Side-chain replacements in an antibody Fv against tripeptide aminopeptidase

The target was tripeptide aminopeptidase from Klebsiella pneumoniae: MDKLLERFLQYVSLDTQSKPGVRQVPSTEGQWKLLRLLQAQLEEMGLVKVTLSEKGTVMGTLPANVEGDIPAIGFISHVDTSPDFSGKNVNPQIVENYRGGDIALGIGDEVLSPVMFPVLHQLLGQTLITTDGKTLLGADDKAGIAEIMTALATLQAKNIPHGDIRVAFTPDEEVGKGAKHFDVEAFDAPLGLYRRRRRGSANWSLKTSTPPR

The starting Fv, numbered sequentially along each of its heavy and light chains, was: VH: DVQLQESGPSLVKPSQTLSLTCSVTGDSVSIGPWSWIRKFPGNRLEYMGYVNRNGDTYYNPSLKSRISITRDTSKNQYYLDLNSVTTEDTATYYCANFGLSYWGQGTLVTVSA VL: DIVLTQSPATLSVTPGNSVSLSCRASQSDYDLLHWYQQKSHESPRLLIKYDFFVHSGIPSRFSGSGSGTDFTLSINSVETEDFGMYFCQQRDSRLRTFGGGTKLEIK

The predicted pose of the binder on its target:
Amino acid sequence: MDKLLERFLQYVSLDTQSKPGVRQVPSTEGQWKLLRLLQAQLEEMGLVKVTLSEKGTVMGTLPANVEGDIPAIGFISHVDTSPDFSGKNVNPQIVENYRGGDIALGIGDEVLSPVMFPVLHQLLGQTLITTDGKTLLGADDKAGIAEIMTALATLQAKNIPHGDIRVAFTPDEEVGKGAKHFDVEAFDAPLGLYRRRRRGSANWSLKTSTPPR
Amino acid sequence: DVQLQESGPSLVKPSQTLSLTCSVTGDSVSIGPWSWIRKFPGNRLEYMGYVNRNGDTYYNPSLKSRISITRDTSKNQYYLDLNSVTTEDTATYYCANFGLSYWGQGTLVTVSA
Amino acid sequence: DIVLTQSPATLSVTPGNSVSLSCRASQSDYDLLHWYQQKSHESPRLLIKYDFFVHSGIPSRFSGSGSGTDFTLSINSVETEDFGMYFCQQRDSRLRTFGGGTKLEIK
């Protein structure tokens, strides 16, 4: 199984739904579970300065493997899913080599149709991951988490040259708290990769690309 | 596949230093944290500590004054030194990766006069 | 420090029956629990990581459950190769502790 897919399925299996109107950050207990898992996985990869703050931000550094004064780059993703749908008991479906046509969602009557969702025409031949139609998959931004973690593992396994790489995982982005407690100075990266916000929250712009994989 | 193998003496006298080597194949000692664990008679497991990249270490507080974990990246090996041993240090010693998903075969070290 | 109490100390079972092994932590809802098997003359083998994620290559008859301070390793339809010691392990960021073990033996 693809390591990226394996990580993604692991992260979506955890219910990390955020909750509006809660003073606590992270706003839900489930977010702590994924944050601690990511902390553990970064430590296992040998990242340094791995921390989980009192406000639920994980940070870590993959030290440069080349000499020189190379600016650090950062990758940031959030752990929470939208409060609009349950993230509990997610049952993802894998559609290998999409050939077009309707995709049945689980056992129910729900389908994804290219007639209703023309973007599916652009996905021919790709492997797709869908929900069972009953739960929120959490692709935003658990896919980003899986991409970051897989990139870190690949850089090390293939000994690809890189400068210092900072990573951060934040809570409560879907309820507008994503940047509220983020320590920009501790993150110490002049260039960062940030995914676009799906619903109202702070908007972090990106001026650089994801490192090659 | 990652493989770990412990080597060193099977008998150590009290007050001496127990020194063990872990040889790693299929992965690099320079990249991740690497662990030592021991199992006492009676099936009690004790995490002893780790060494990480950049030489960072963590030692179980119960062992902190006596333990040293070091590495030699040119040989792809890492080491355990346990000073001033007593008969209570008799155990099977394992090396393992940080996630404890790969373990060596273990080596029984007896501390006896 | 987190103390892990495993029960029962010994569990006798006829092959083909299902069993559950208990691990109770002295504190913390957020700690991640791992389960290991150790057969005679072998090294520990990781079965379940992070409470319920089955490790690669582990048979599907093994599963983990629980939350907070109460955790369970379940073995559906025990096979003769499953007899041995089972340990839970609490993952703190630095200090890791193991339970005292449950011996699974043939009835």

All structures and outcomes described here were computed, from predicted models assessed at the binding interface, and none was measured.

1. Heavy I31L + heavy N97I reduced predicted binding relative to the starting Fv. In CDR-H1, I31 had packed against target Q156, whereas leucine only grazed that residue and target M45 and G46. In CDR-H3, N97 had brushed target E44, and isoleucine made no consistent contact. Both positions ended up less engaged, so either replacement could have been responsible. The starting Fv remained the working design.

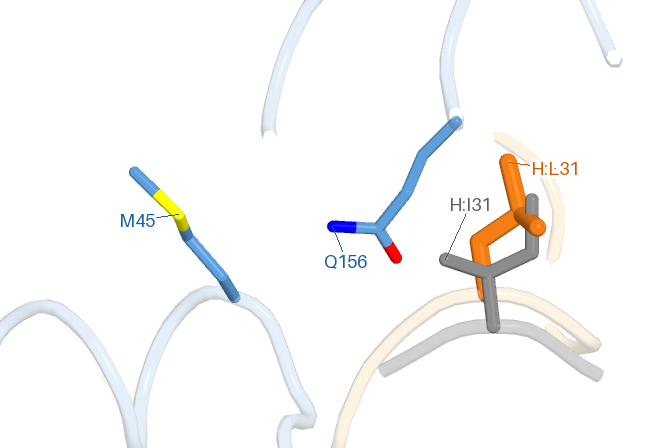
Heavy I31L is shown near target M45 and Q156, with the old side chain gray, the new one orange and target residues blue. The close-ups each come from a single predicted structure, whose polar contacts are dashed; some don't hold up in repeat predictions, and the text doesn't count them.

2. Heavy G32R + heavy F98Y improved predicted binding. Glycine in CDR-H1 had only skirted target M45 and G46, but arginine hydrogen-bonded to the M45 backbone. At the end of a helix, as here, backbone carbonyls often lack partners and suit such a donor. In CDR-H3, tyrosine kept the phenylalanine's packing on target E43 and E44 and added a hydrogen bond to E43. The new bonds apparently outweighed the loss of light Y30's backbone hydrogen bond to target R36 and light R91's salt bridge to E43, though the credit could not be divided between the replacements. This mutant became the working design.

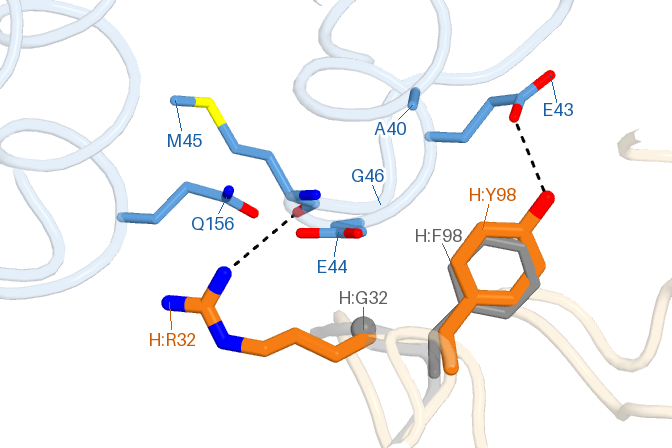
Heavy G32R and F98Y are shown with target A40, E43, E44, M45, G46 and Q156.

3. With heavy I31W + light F53L, predicted binding was sharply reduced. In the working design, heavy I31 lay lightly against target M45, G46 and Q156, and light F53, in CDR-L2, packed on target Q10 and L14. The mutant could not be placed reliably on the target, leaving no new contacts to interpret. A bulky indole at one site or a missing ring at the other was a plausible cause. Neither replacement was kept.

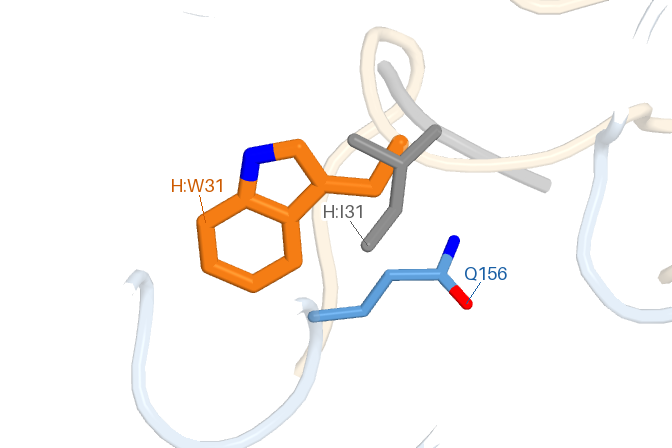
Heavy I31W is shown with target Q156.

4. Heavy P33A + light F53W greatly reduced predicted binding. The CDR-H1 proline had made marginal contact with target E43, E44 and G46, and alanine retained only that with E43. Tryptophan packed on target L9 and Q10, giving up the phenylalanine's contact with L14. Light R91 recovered its salt bridge to target E43, but this did not compensate. The cost may have come from the displaced aromatic packing or from losing proline's restraint on the loop. The working design stood.

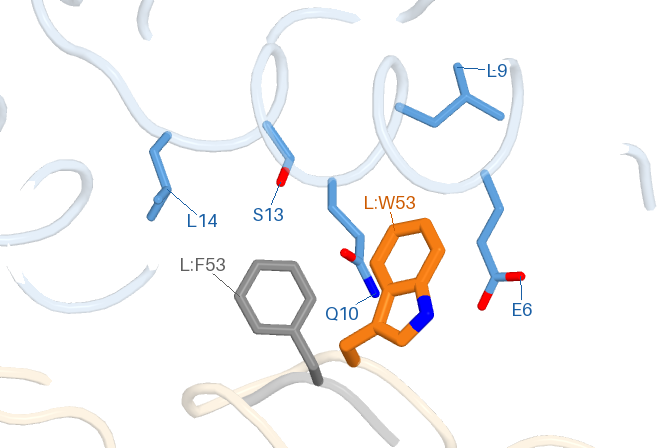
Light F53W is shown with target E6, L9, Q10, S13 and L14.

5. Predicted binding improved with light Y30H. In the working design, this CDR-L1 tyrosine packed on target E29 and W32 without a hydrogen bond. Histidine kept a ring against W32 and hydrogen-bonded to E29. The smaller imidazole probably placed a donor at a better distance from the carboxylate while still offering the tryptophan a flat surface. H30 was carried forward.

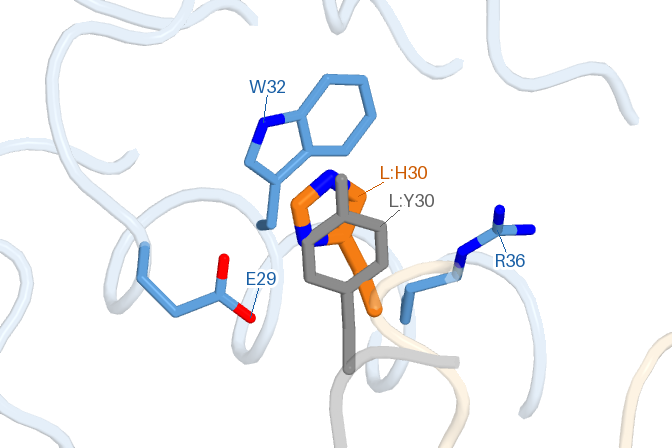
Light Y30H is shown with target E29, W32 and R36.

6. Light D29L caused a large reduction in predicted binding. The aspartate had been linked to target R36 by a backbone hydrogen bond, while leucine had no lasting contact with the target. Its CDR-L1 neighbours changed too: light H30 left target E29 and W32 for R36, light L32 lost target L37, and light D31 gained packing and a salt bridge with target K33. Such widespread changes suggested that the aspartate helped set the loop's position along the target helix. D29 was retained.

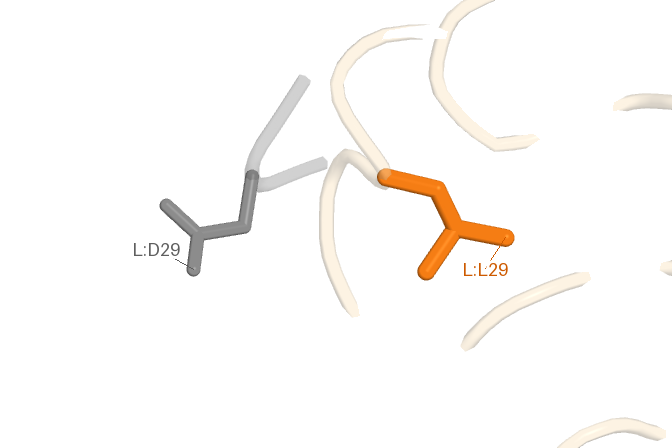
Light D29L is shown with the old binder laid onto the new pose, and no target residue close enough to be drawn.

7. Heavy I31Y reduced predicted binding. Tyrosine made the same glancing contacts with target M45, G46 and Q156 as isoleucine, and heavy R32 even gained a hydrogen bond to Q156, so the contacts did not explain the result. Since the leucine and tryptophan mutants had also fared worse, albeit with second replacements, the β-branched isoleucine may have suited the local shape of CDR-H1. It stayed in the working design.

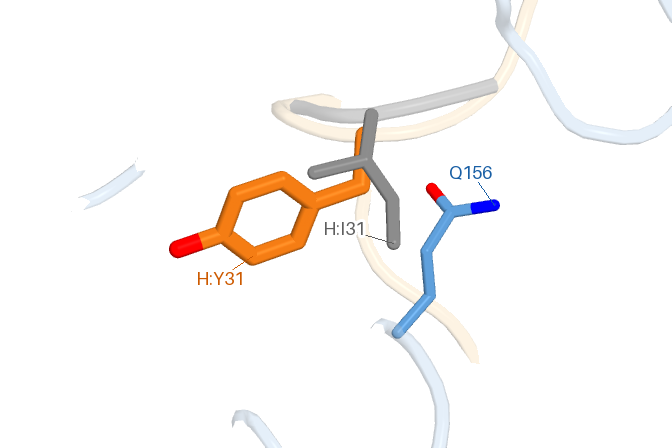
Heavy I31Y is shown with target Q156.

8. For light L32Y + light D51K, predicted binding was strongly reduced. L32, in CDR-L1, had packed on target R36 and L37, and D51, in CDR-L2, had formed a salt bridge with target K33. No trustworthy arrangement of the complex emerged for the mutant. Lysine would have put a positive charge opposite K33, and tyrosine might have crowded the helix face, but these explanations could not be separated. Both replacements were dropped.

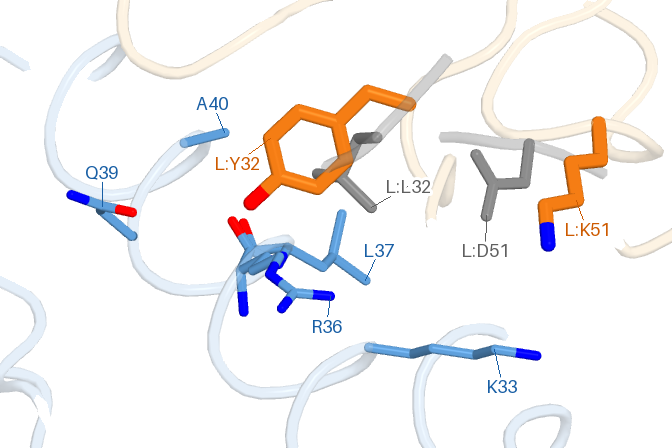
Light L32Y and D51K are shown with target K33, R36, L37, Q39 and A40.

9. Heavy N54Q left predicted binding essentially unchanged. The CDR-H2 asparagine had only just reached target V48, and glutamine, longer by a methylene, packed against it. A little more contact with this loop at the rim of the site seemed to be worth little, and the working design kept N54.

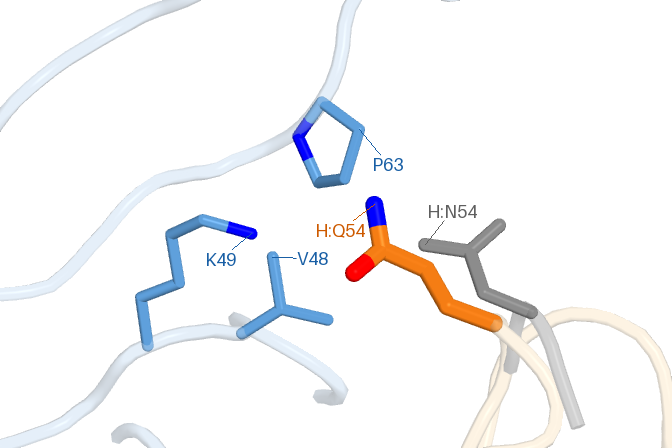
Heavy N54Q is shown with target V48, K49 and P63.

10. Predicted binding was also about the same with heavy R53I. This CDR-H2 arginine had hydrogen-bonded to target Q156 and the G46 backbone and packed on target V48 and P63. Isoleucine packed only on G46. However, heavy N52 took over the hydrogen bond to the G46 backbone, and both it and heavy P33 now packed on that glycine. The neighbours appeared to make up for the arginine, showing that a well-connected residue can still be replaceable. With no clear gain, R53 stayed.

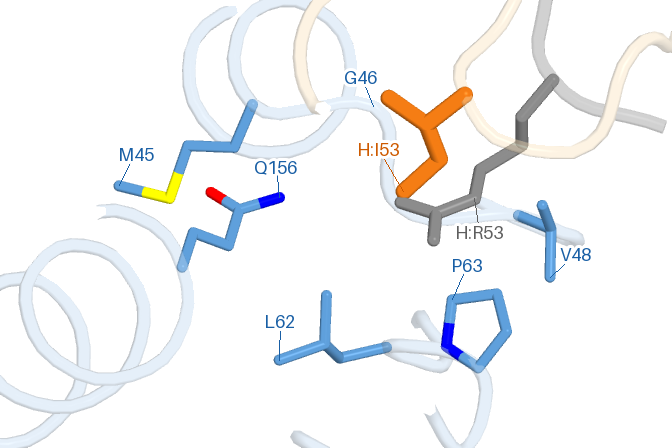
Heavy R53I is shown with target M45, G46, V48, L62, P63 and Q156.

11. Light R94H improved predicted binding. Neither arginine nor histidine at this CDR-L3 position held a persistent contact with the target. The gains lay elsewhere in the light chain, where D31 now packed on target R36, L32 on target K33 and R91 on target Q39. The effect was presumably indirect: removing a long, positive side chain may have let the loops settle closer to a helix bearing its own positive charges. This mutant became the working design.

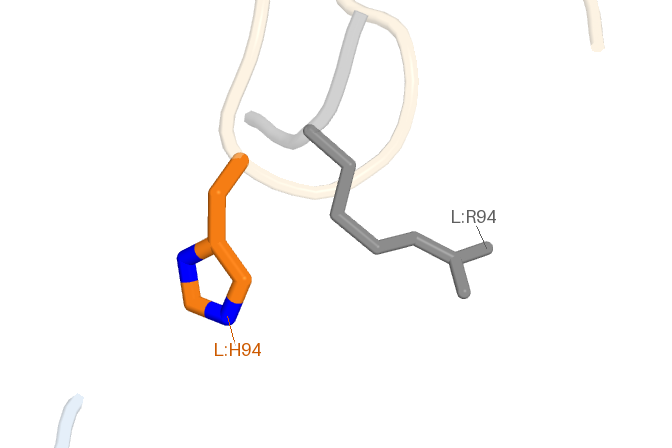
Light R94H is shown with no target residue close enough to be drawn.

12. Heavy N54D + light D29N reduced predicted binding. Heavy D54 grazed target V48 as asparagine had, and light N29 preserved the backbone hydrogen bond to target R36. Nearby, however, light D31 lost its packing on R36 and its backbone hydrogen bond to target K33, and light R91 came away from target Q39. As with D29L, removing the charge at light 29 may have unsettled CDR-L1, although the new charge at heavy 54 could also have contributed. The pair was discarded.

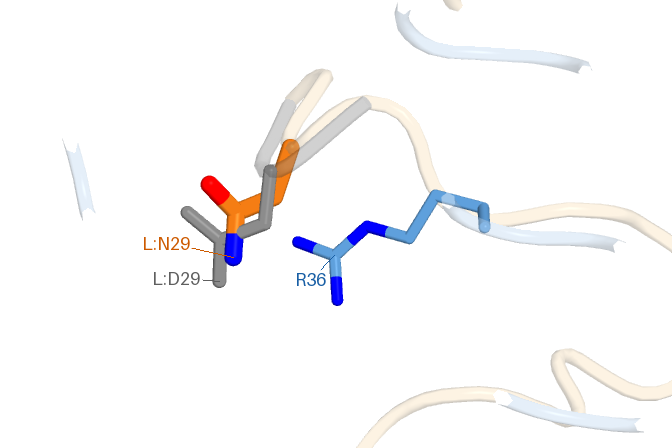
Light D29N is shown with target R36.

13. Light F52K + light S93G made no appreciable difference to predicted binding. In CDR-L2, phenylalanine's packing on target L14 gave way to a hydrogen bond from lysine to the target S13 backbone, and light Y50 picked up packing on target Q41. CDR-L3 position 93 had no stable contact as either serine or glycine. Polar bonding seemed to have roughly offset the lost hydrophobic contact, and the working design was left as it was.

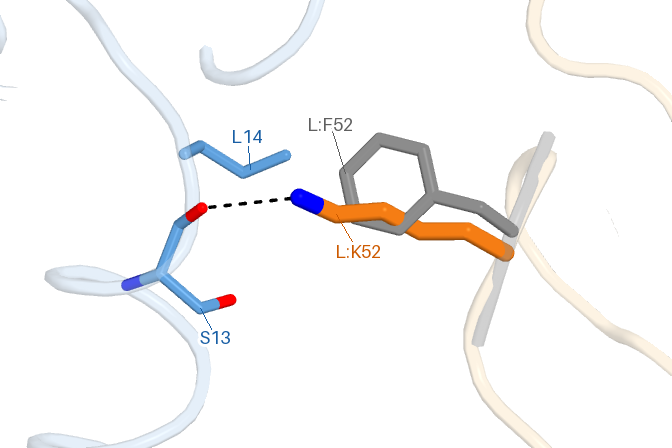
Light F52K is shown with target S13 and L14.

14. With heavy R32K + heavy R53F, predicted binding was reduced. Lysine lost R32's hydrogen bond to the target M45 backbone and merely brushed target E44 and M45. Phenylalanine kept the packing on target G46 and P63, but lost V48 and both of R53's hydrogen bonds. Heavy N52 again bonded to the G46 backbone, and light R91 was no longer close to the like charge of target R36. Because R53I had been tolerated, suspicion fell on the loss of R32's guanidinium, though phenylalanine might have carried its own cost. Neither replacement was adopted.

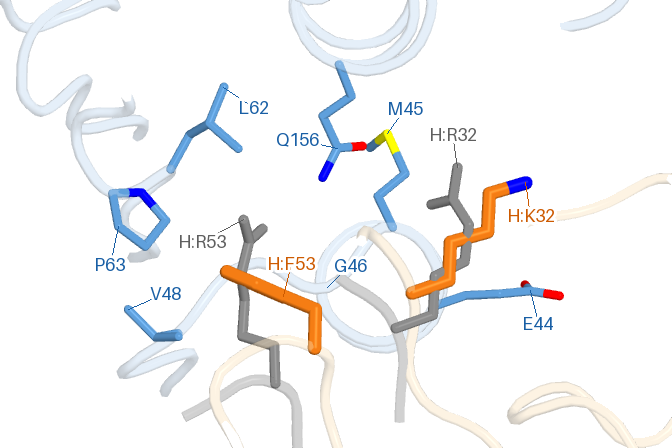
Heavy R32K and R53F are shown with target E44, M45, G46, V48, L62, P63 and Q156.

The best design was mutant 11, which combined heavy G32R + F98Y with light Y30H + R94H. Its interface was modelled with confidence, and its predicted binding was greatly improved over the start: VH: DVQLQESGPSLVKPSQTLSLTCSVTGDSVSIRPWSWIRKFPGNRLEYMGYVNRNGDTYYNPSLKSRISITRDTSKNQYYLDLNSVTTEDTATYYCANYGLSYWGQGTLVTVSA VL: DIVLTQSPATLSVTPGNSVSLSCRASQSDHDLLHWYQQKSHESPRLLIKYDFFVHSGIPSRFSGSGSGTDFTLSINSVETEDFGMYFCQQRDSHLRTFGGGTKLEIK

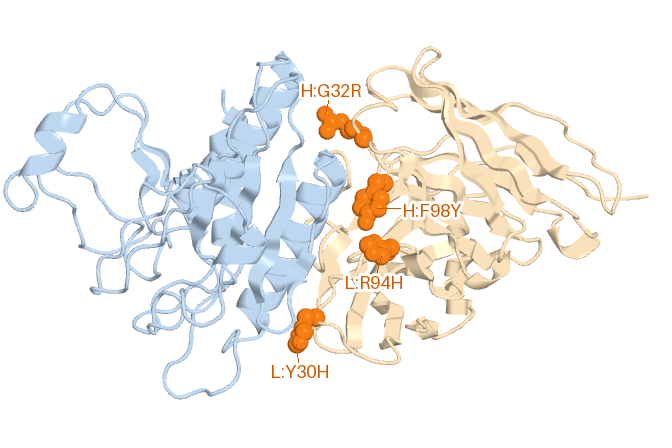
The whole final complex is shown with the target pale blue, the binder pale orange and the side chains that differ from the start as orange spheres.

For this target, the predictions favored a binder that followed the helix from E29 to M45 and matched its changing charge. At the near end, light H30 supplied a small donor ring for target E29 and W32. Target K33 and R36 were met by acidic side chains at light D51 and D31, supported by light D29, while light L32 and Y50 covered target L37. Further along, target E43 and E44 took hydrogen-bond donors and positive charges from heavy Y98 and light R91, Y50 and framework K49. Heavy R32 bonded to the target M45 backbone, and light F53 packed on target Q10 and L14. Away from direct contact, histidine was preferred to arginine at light 94.

The periphery was more forgiving, accepting isoleucine at heavy 53, glutamine at heavy 54, and lysine at light 52 together with glycine at light 93, all without gain. The predictions argued most directly against leucine at light 29 and tyrosine at heavy 31. Paired replacements also cautioned against other changes at those positions, resizing light F53 or L32, reversing the charge at light D51, and giving up heavy R32 or P33.